User: How can a binder cover a patch of nonpolar side chains and exposed backbone while accommodating the charged residues around it? That is the problem posed by this site on a DUF3263 domain-containing protein from Rhodococcus.

Target sequence: MNAEERAMLELARIWAPYGGARPGDILVEFGISPAMFYARITRLLRTIAIRNMPLAERHLIQENAARYSVSPVSM

Starting 87-residue minibinder: MAKSIEEIEEMIAQKFKELRRNKGYKAALEYLVQVLQKLASQLEGEKKKKAEALIKELEERLKKKDPKDMDEIADKYSKFWEILMSD

Modelled complex:
């Protein structure tokens, strides 16, 4: 996992209990939309690179990511 | 040469981060407007009209430079990509 991916996960983790990372912070830090940000977070969560993450925290991040899904399919 | 929407957004994000580092956030945000205008110029019909209206709203938000407006700017940017992906 590269440094940018770590920074993205850290932002998502910080905001997980508060409804997700703010769109403005995502744009300023990474130059991408919230939809793109959370799509990448979802892919990172599937790669097991974050196995030390508590399950409840992972669930909150996945819930936040669902808000930006254009499909009703789960993460 | 056709590129996916995701590839195009990633290329823009890399340039945005370069400009942010070298010239600051204002220059980087101005770059986003310019590239969206270029992308919209390649669209036609109702899709182009929607894209141009969003770009106009984005430009207005950037002029205000209110910290609260960054979430609004990011939401407009996101909606532009939704327009590009729509049929």
């Amino acid at each position: 996992m590269n440094a940018e991916e770590r920074a993205m996960l850290e932002l998502a983790r910080i905001w997980a209990p508060y409804g997700g990372a703010r769109p403005g912070d995502i744009l300023v830090e990474f130059g991408i939309s919230p939809a793109m940000f959370y799509a990448r977070i979802t892919r990172l969560l599937r790669t097991i690179a974050i196995r030390n993450m508590p399950l409840a925290e992972r669930h909150l991040i996945q819930e936040n990511a669902a808000r930006y899904s254009v499909s009703p399919v789960s993460m | 040469m056709a590129k996916s929407i995701e590839e195009i957004e990633e290329m823009i994000a890399q340039k945005f981060k370069e400009l942010r580092r070298n010239k600051g956030y204002k220059a980087a945000l101005e770059y986003l407007v310019q590239v969206l205008q270029k992308l919209a110029s390649q669209l036609e019909g109702e899709k182009k009209k929607k894209a141009e209206a969003l770009i106009k709203e984005l430009e207005e938000r950037l002029k205000k430079k209110d910290p609260k407006d960054m979430d609004e700017i990011a939401d407009k940017y996101s909606k532009f990509w939704e327009i590009l992906m729509s049929d």

Expert: The structures and outcomes here come from computational prediction, not measurement, and real binding may differ. The binder starts out touching the target mainly through helices 1 and 4, which cover a stretch including target Pro23, Leu27, Val28 and Gly31. Each variant is compared with the reference, meaning the best design so far.

User: Is changing binder alanine 74 to leucine worth a synthesis if I want tighter binding?

Expert: No, it is predicted to bind far worse. Ala74, in helix 4, rests against target Pro23 and Leu27. With leucine, no reliable bound arrangement emerges, which suggests that a space suited to a methyl group cannot take the larger, branched chain.

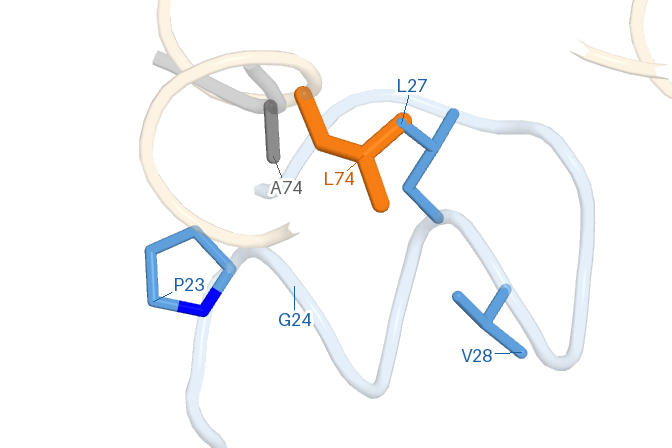
Alanine 74 (gray) to leucine (orange), overlaid on the earlier design's pose, with target Pro23, Gly24, Leu27 and Val28 in blue. The close-ups each come from a single predicted structure, whose polar contacts are dashed; the text counts only contacts that most of the models share.

User: How would you classify alanine 13 to tyrosine: enhancing, neutral or detrimental?

Expert: Detrimental to predicted affinity. Ala13, in helix 1, lies against target Gly31, and the variant cannot be placed with confidence. Glycine lets a neighboring helix come very close, so an aromatic ring here probably holds the surfaces apart.

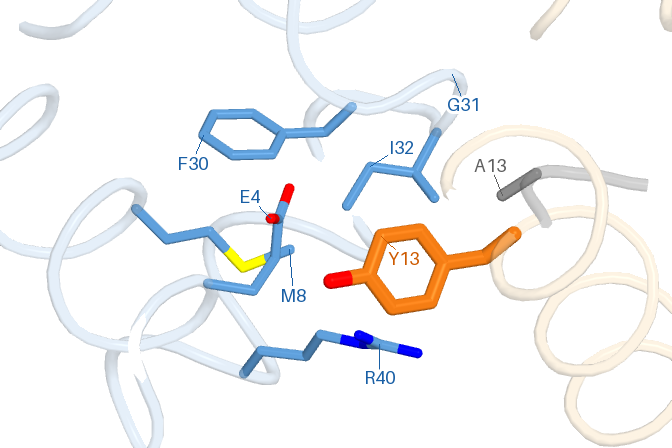
Alanine 13 to tyrosine, with target Phe30, Gly31 and Ile32.

User: Is the interaction likely to be reinforced by glutamate 6 to alanine?

Expert: No, it is expected to stay much as it is. Glu6, in helix 1, forms a salt bridge with target Arg43, whereas alanine only grazes target Met36. The bridge seems dispensable, perhaps because water competes for both charges.

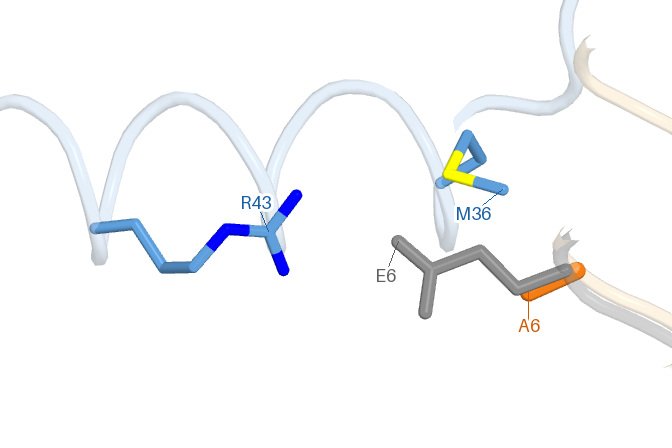
Glutamate 6 to alanine, with target Met36 and Arg43.

User: Does glutamate 10 to glutamine, together with phenylalanine 16 to valine, compromise binding?

Expert: Yes, predicted binding suffers. In helix 1, position 10 trades its salt bridge with target Arg40 for a hydrogen bond. Phe16 spans target Leu27, Val28 and Gly31, but valine reaches only Gly31. Binder Arg20 gains packing against Val28, apparently too little to compensate. Lost nonpolar coverage is a plausible cause, though the pair alone cannot establish that.

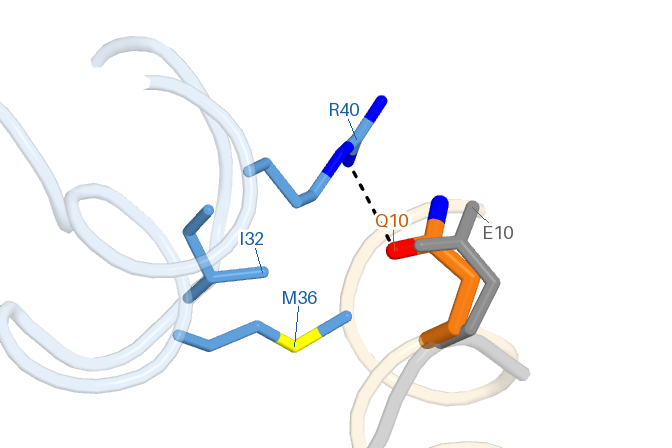
Glutamate 10 to glutamine, with target Ile32, Met36 and Arg40.

User: If the binder carried only glutamate 10 to glutamine, would binding get stronger?

Expert: No, modelled binding stays about the same. The salt bridge gives way to faint contact with target Met36 and Arg40. Since this substitution is tolerated alone, the previous loss probably comes from removing the Phe16 ring.

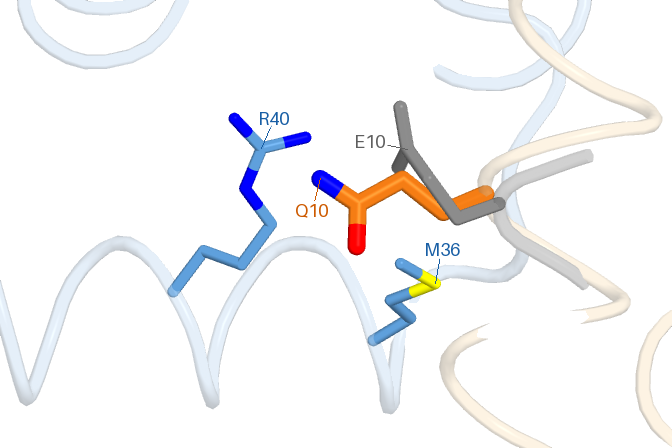
Glutamate 10 to glutamine, with target Met36 and Arg40.

User: With glutamine 14 to isoleucine, does the binder become less sticky toward the target?

Expert: No, it is predicted to be about equally sticky. Gln14, in helix 1, only brushes target Glu4, and isoleucine finds no lasting partner. Binder Tyr25 also loses its contact with target Val28, at no evident cost.

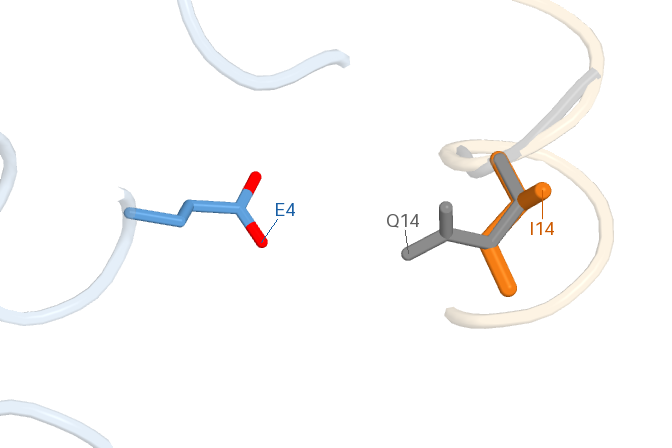
Glutamine 14 to isoleucine, with target Glu4.

User: Is the aspartate 71 to asparagine variant worth making for tighter binding?

Expert: Probably not, as computed binding looks unchanged. Asp71, in helix 4, lies against target Arg22, pairs with its charge and hydrogen-bonds to the backbone of target Gly24. Asparagine keeps only the backbone bond, so the charge appears optional.

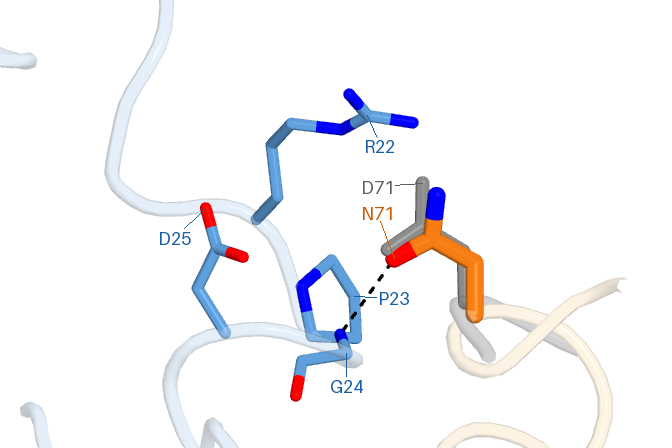
Aspartate 71 to asparagine, with target Arg22 and Gly24.

User: Is aspartate 71 to threonine plus aspartate 75 to tyrosine enhancing, neutral or detrimental?

Expert: Detrimental, according to the prediction. Thr71 loses both the Arg22 interaction and the hydrogen bond to target Gly24. One turn along helix 4, Tyr75 settles against target Pro23, which Asp75 hardly reaches. The bridge from binder Glu6 to target Arg43 also disappears. Losing the backbone bond may matter, but neither substitution is examined alone.

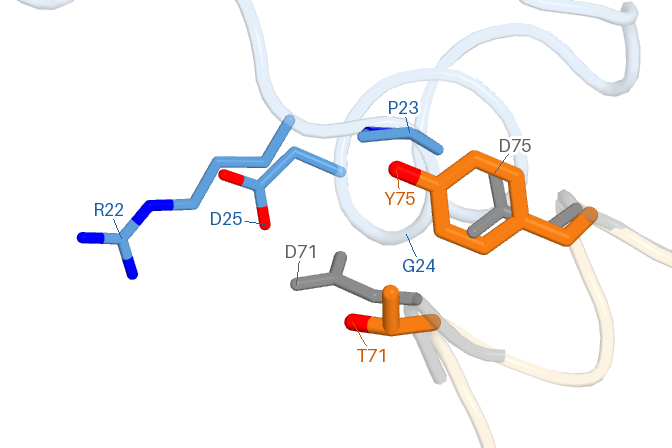
Aspartate 71 to threonine and aspartate 75 to tyrosine, with target Arg22, Pro23 and Gly24.

User: Would methionine 70 to threonine with aspartate 75 to leucine reinforce the interaction?

Expert: Yes, it is predicted to be reinforced, and both substitutions enter the reference. In helix 4, Met70 skims target Gly24, Leu27 and Val28, while threonine skims only Gly24. Leu75 now sits against target Pro23, and binder Arg20 against target Val28. Leucine should suit proline's nonpolar ring better than a carboxylate does, although the credit belongs to the pair.

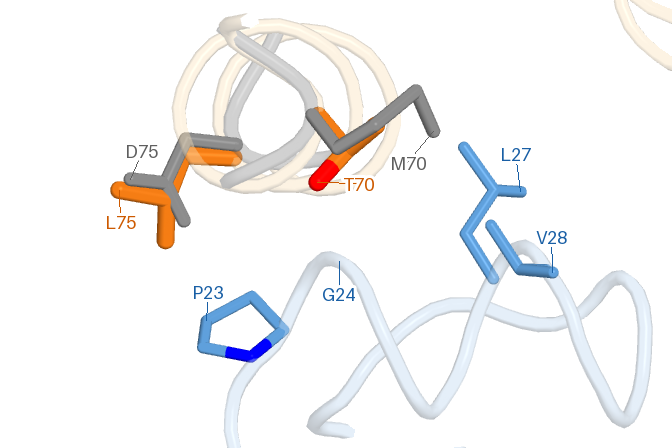
Methionine 70 to threonine and aspartate 75 to leucine, with target Pro23, Gly24, Leu27 and Val28.

User: Does lysine 17 to alanine with aspartate 71 to histidine compromise binding relative to this reference?

Expert: Yes, the predicted loss is large. In the reference, Lys17 of helix 1 forms a salt bridge with target Glu4 and lies along target Phe30, while Asp71 engages target Arg22 and Gly24. The variant has no dependable placement. Alanine lacks lysine's reach and charge, and histidine may fit poorly, so either or both could be responsible.

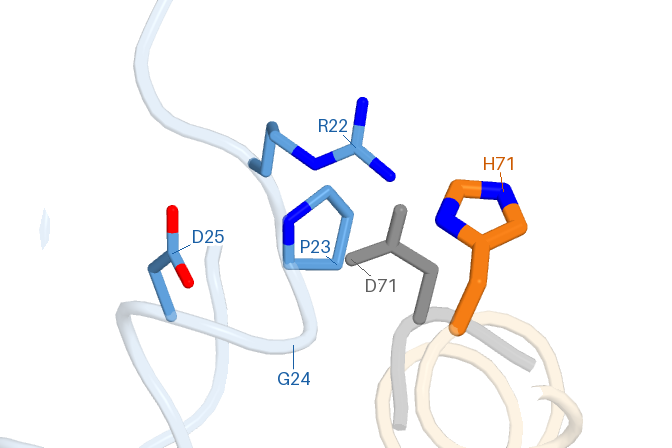
Aspartate 71 to histidine, with target Arg22, Gly24 and Asp25.

User: If the binder carried isoleucine 73 to leucine, would it bind more strongly?

Expert: No, binding is expected to weaken instead. Ile73, in helix 4, has marginal contact with target Leu27, and leucine has none that persists, while binder Arg20 gains contact with target Glu29. These small shifts do not readily explain the loss.

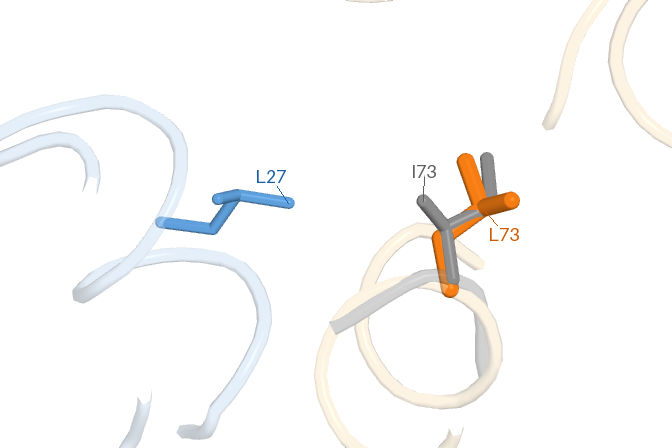
Isoleucine 73 to leucine, with target Leu27.

User: Does leucine 54 to isoleucine make the binder less sticky?

Expert: No, it is modelled as about equally sticky. Neither side chain at this helix 3 position steadily touches the target. Binder Glu10 loses its packing against target Met36, apparently without consequence.

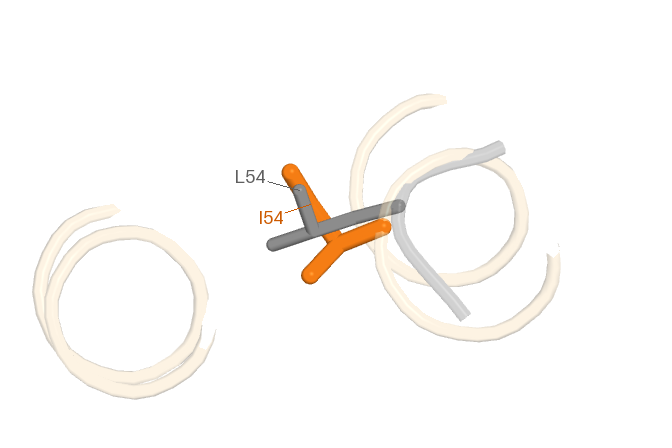
Leucine 54 to isoleucine, with no target residue near enough to show.

User: For tighter binding, is glutamate 6 to glutamine worth synthesizing?

Expert: Probably not, since predicted binding is about level. In the reference, Glu6 leans on target Met36 and pairs with target Arg43, while glutamine keeps only a light touch on Met36. As with alanine, this charge seems to add little.

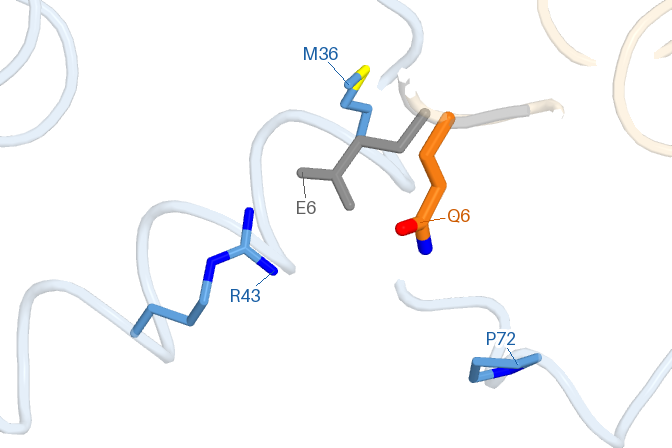
Glutamate 6 to glutamine, with target Met36, Arg43 and Pro72.

User: Would you class lysine 68 to glycine as enhancing, neutral or detrimental?

Expert: Enhancing in the prediction, so Gly68 joins the reference. Neither residue at this loop position makes lasting contact with the target, so contacts do not explain the gain. Glycine permits unusual backbone angles and might ease the turn into helix 4, but that is conjecture.

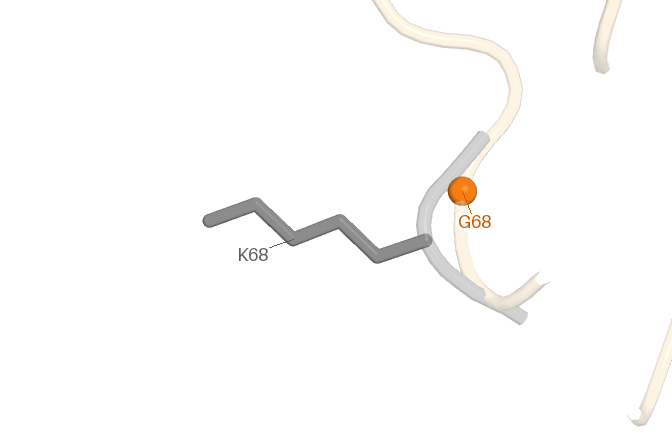
Lysine 68 to glycine, with no target residue near enough to show.

User: Is serine 78 to asparagine likely to reinforce the interaction?

Expert: Yes, the predicted gain is large, and this variant becomes the reference. Ser78, in helix 4, scarcely reaches target Ser33 and Pro34. Asparagine fits against both and hydrogen-bonds to the backbone of target Ala35. Next to it, binder Tyr77 gains packing against target Ile32 and Ser33. The longer amide side chain plausibly spans a gap that serine's hydroxyl cannot, helping to seat this part of the helix.

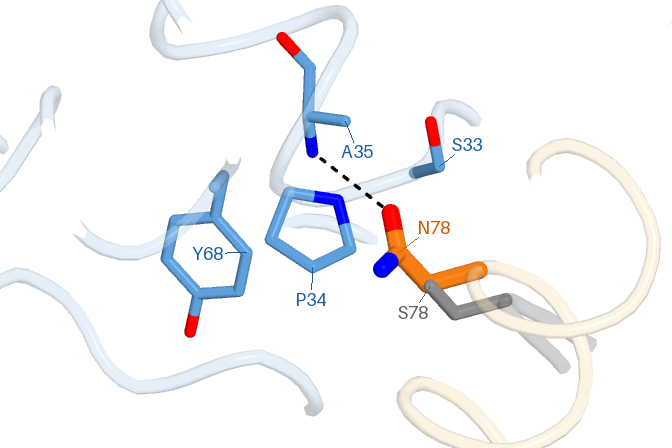
Serine 78 to asparagine, with target Ser33, Pro34 and Ala35.

User: Does alanine 74 to methionine compromise binding relative to the reference?

Expert: Yes, it is predicted to compromise it severely. Ala74 still nestles against target Pro23 and Leu27, and methionine leaves no trustworthy bound structure. A flexible chain fares as poorly as branched leucine, which points to size as the problem.

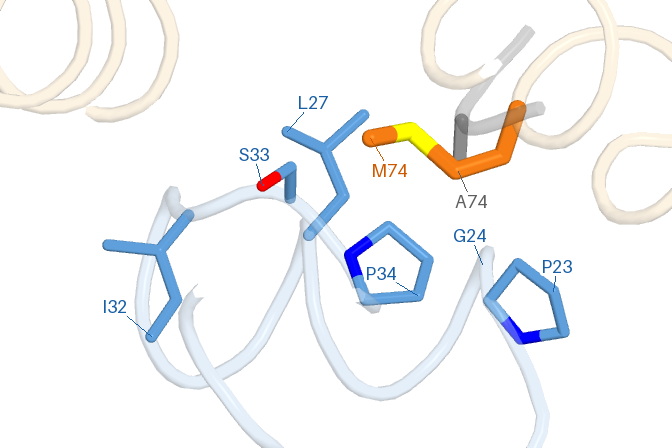
Alanine 74 to methionine, with target Pro23, Leu27 and Ile32.

User: Which design comes out best overall?

Expert: The one combining lysine 68 to glycine, methionine 70 to threonine, aspartate 75 to leucine and serine 78 to asparagine. It is predicted to bind far better than the starting design, with a confidently modelled interface.

Its sequence is: MAKSIEEIEEMIAQKFKELRRNKGYKAALEYLVQVLQKLASQLEGEKKKKAEALIKELEERLKKKDPGDTDEIALKYNKFWEILMSD

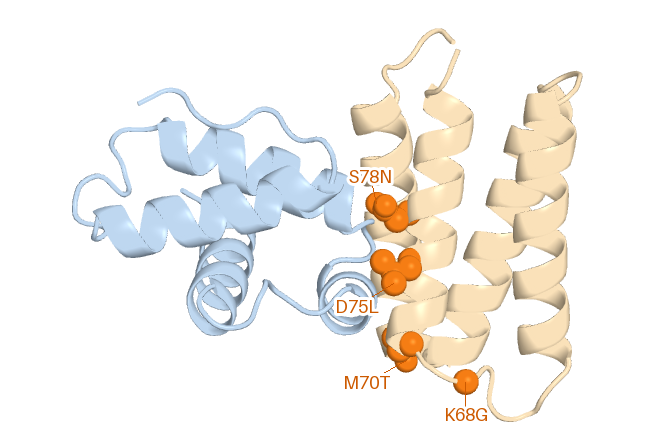
The final complex, with the target in pale blue, the binder in pale orange and side chains that differ from the start as orange spheres.

User: What does this target want from a binder?

Expert: The predictions favor two closely seated helices, with small side chains where they approach the target: binder Ala13 against target Gly31, and Ala74 against Pro23 and Leu27. Around these, they favor larger groups that cover nonpolar surface. Binder Phe16 and Tyr77 both meet target Leu27, and Leu75, introduced alongside Thr70, covers target Pro23.

They also favor polar side chains that reach the target's backbone, most clearly binder Asn78 at target Ala35, and probably aspartate or asparagine at 71 for target Gly24. Binder Glu9 and Arg20 make backbone bonds too, though no variant probes them. The charges at binder positions 6, 10 and 71 each appear dispensable, and away from the interface glycine is preferred to lysine at 68.

The predictions argue against bulk at binder positions 13 and 74, shrinking Phe16, and leucine at 73. More tentatively, because each comes paired with another substitution, they discourage removing Lys17 or placing threonine or histidine at 71.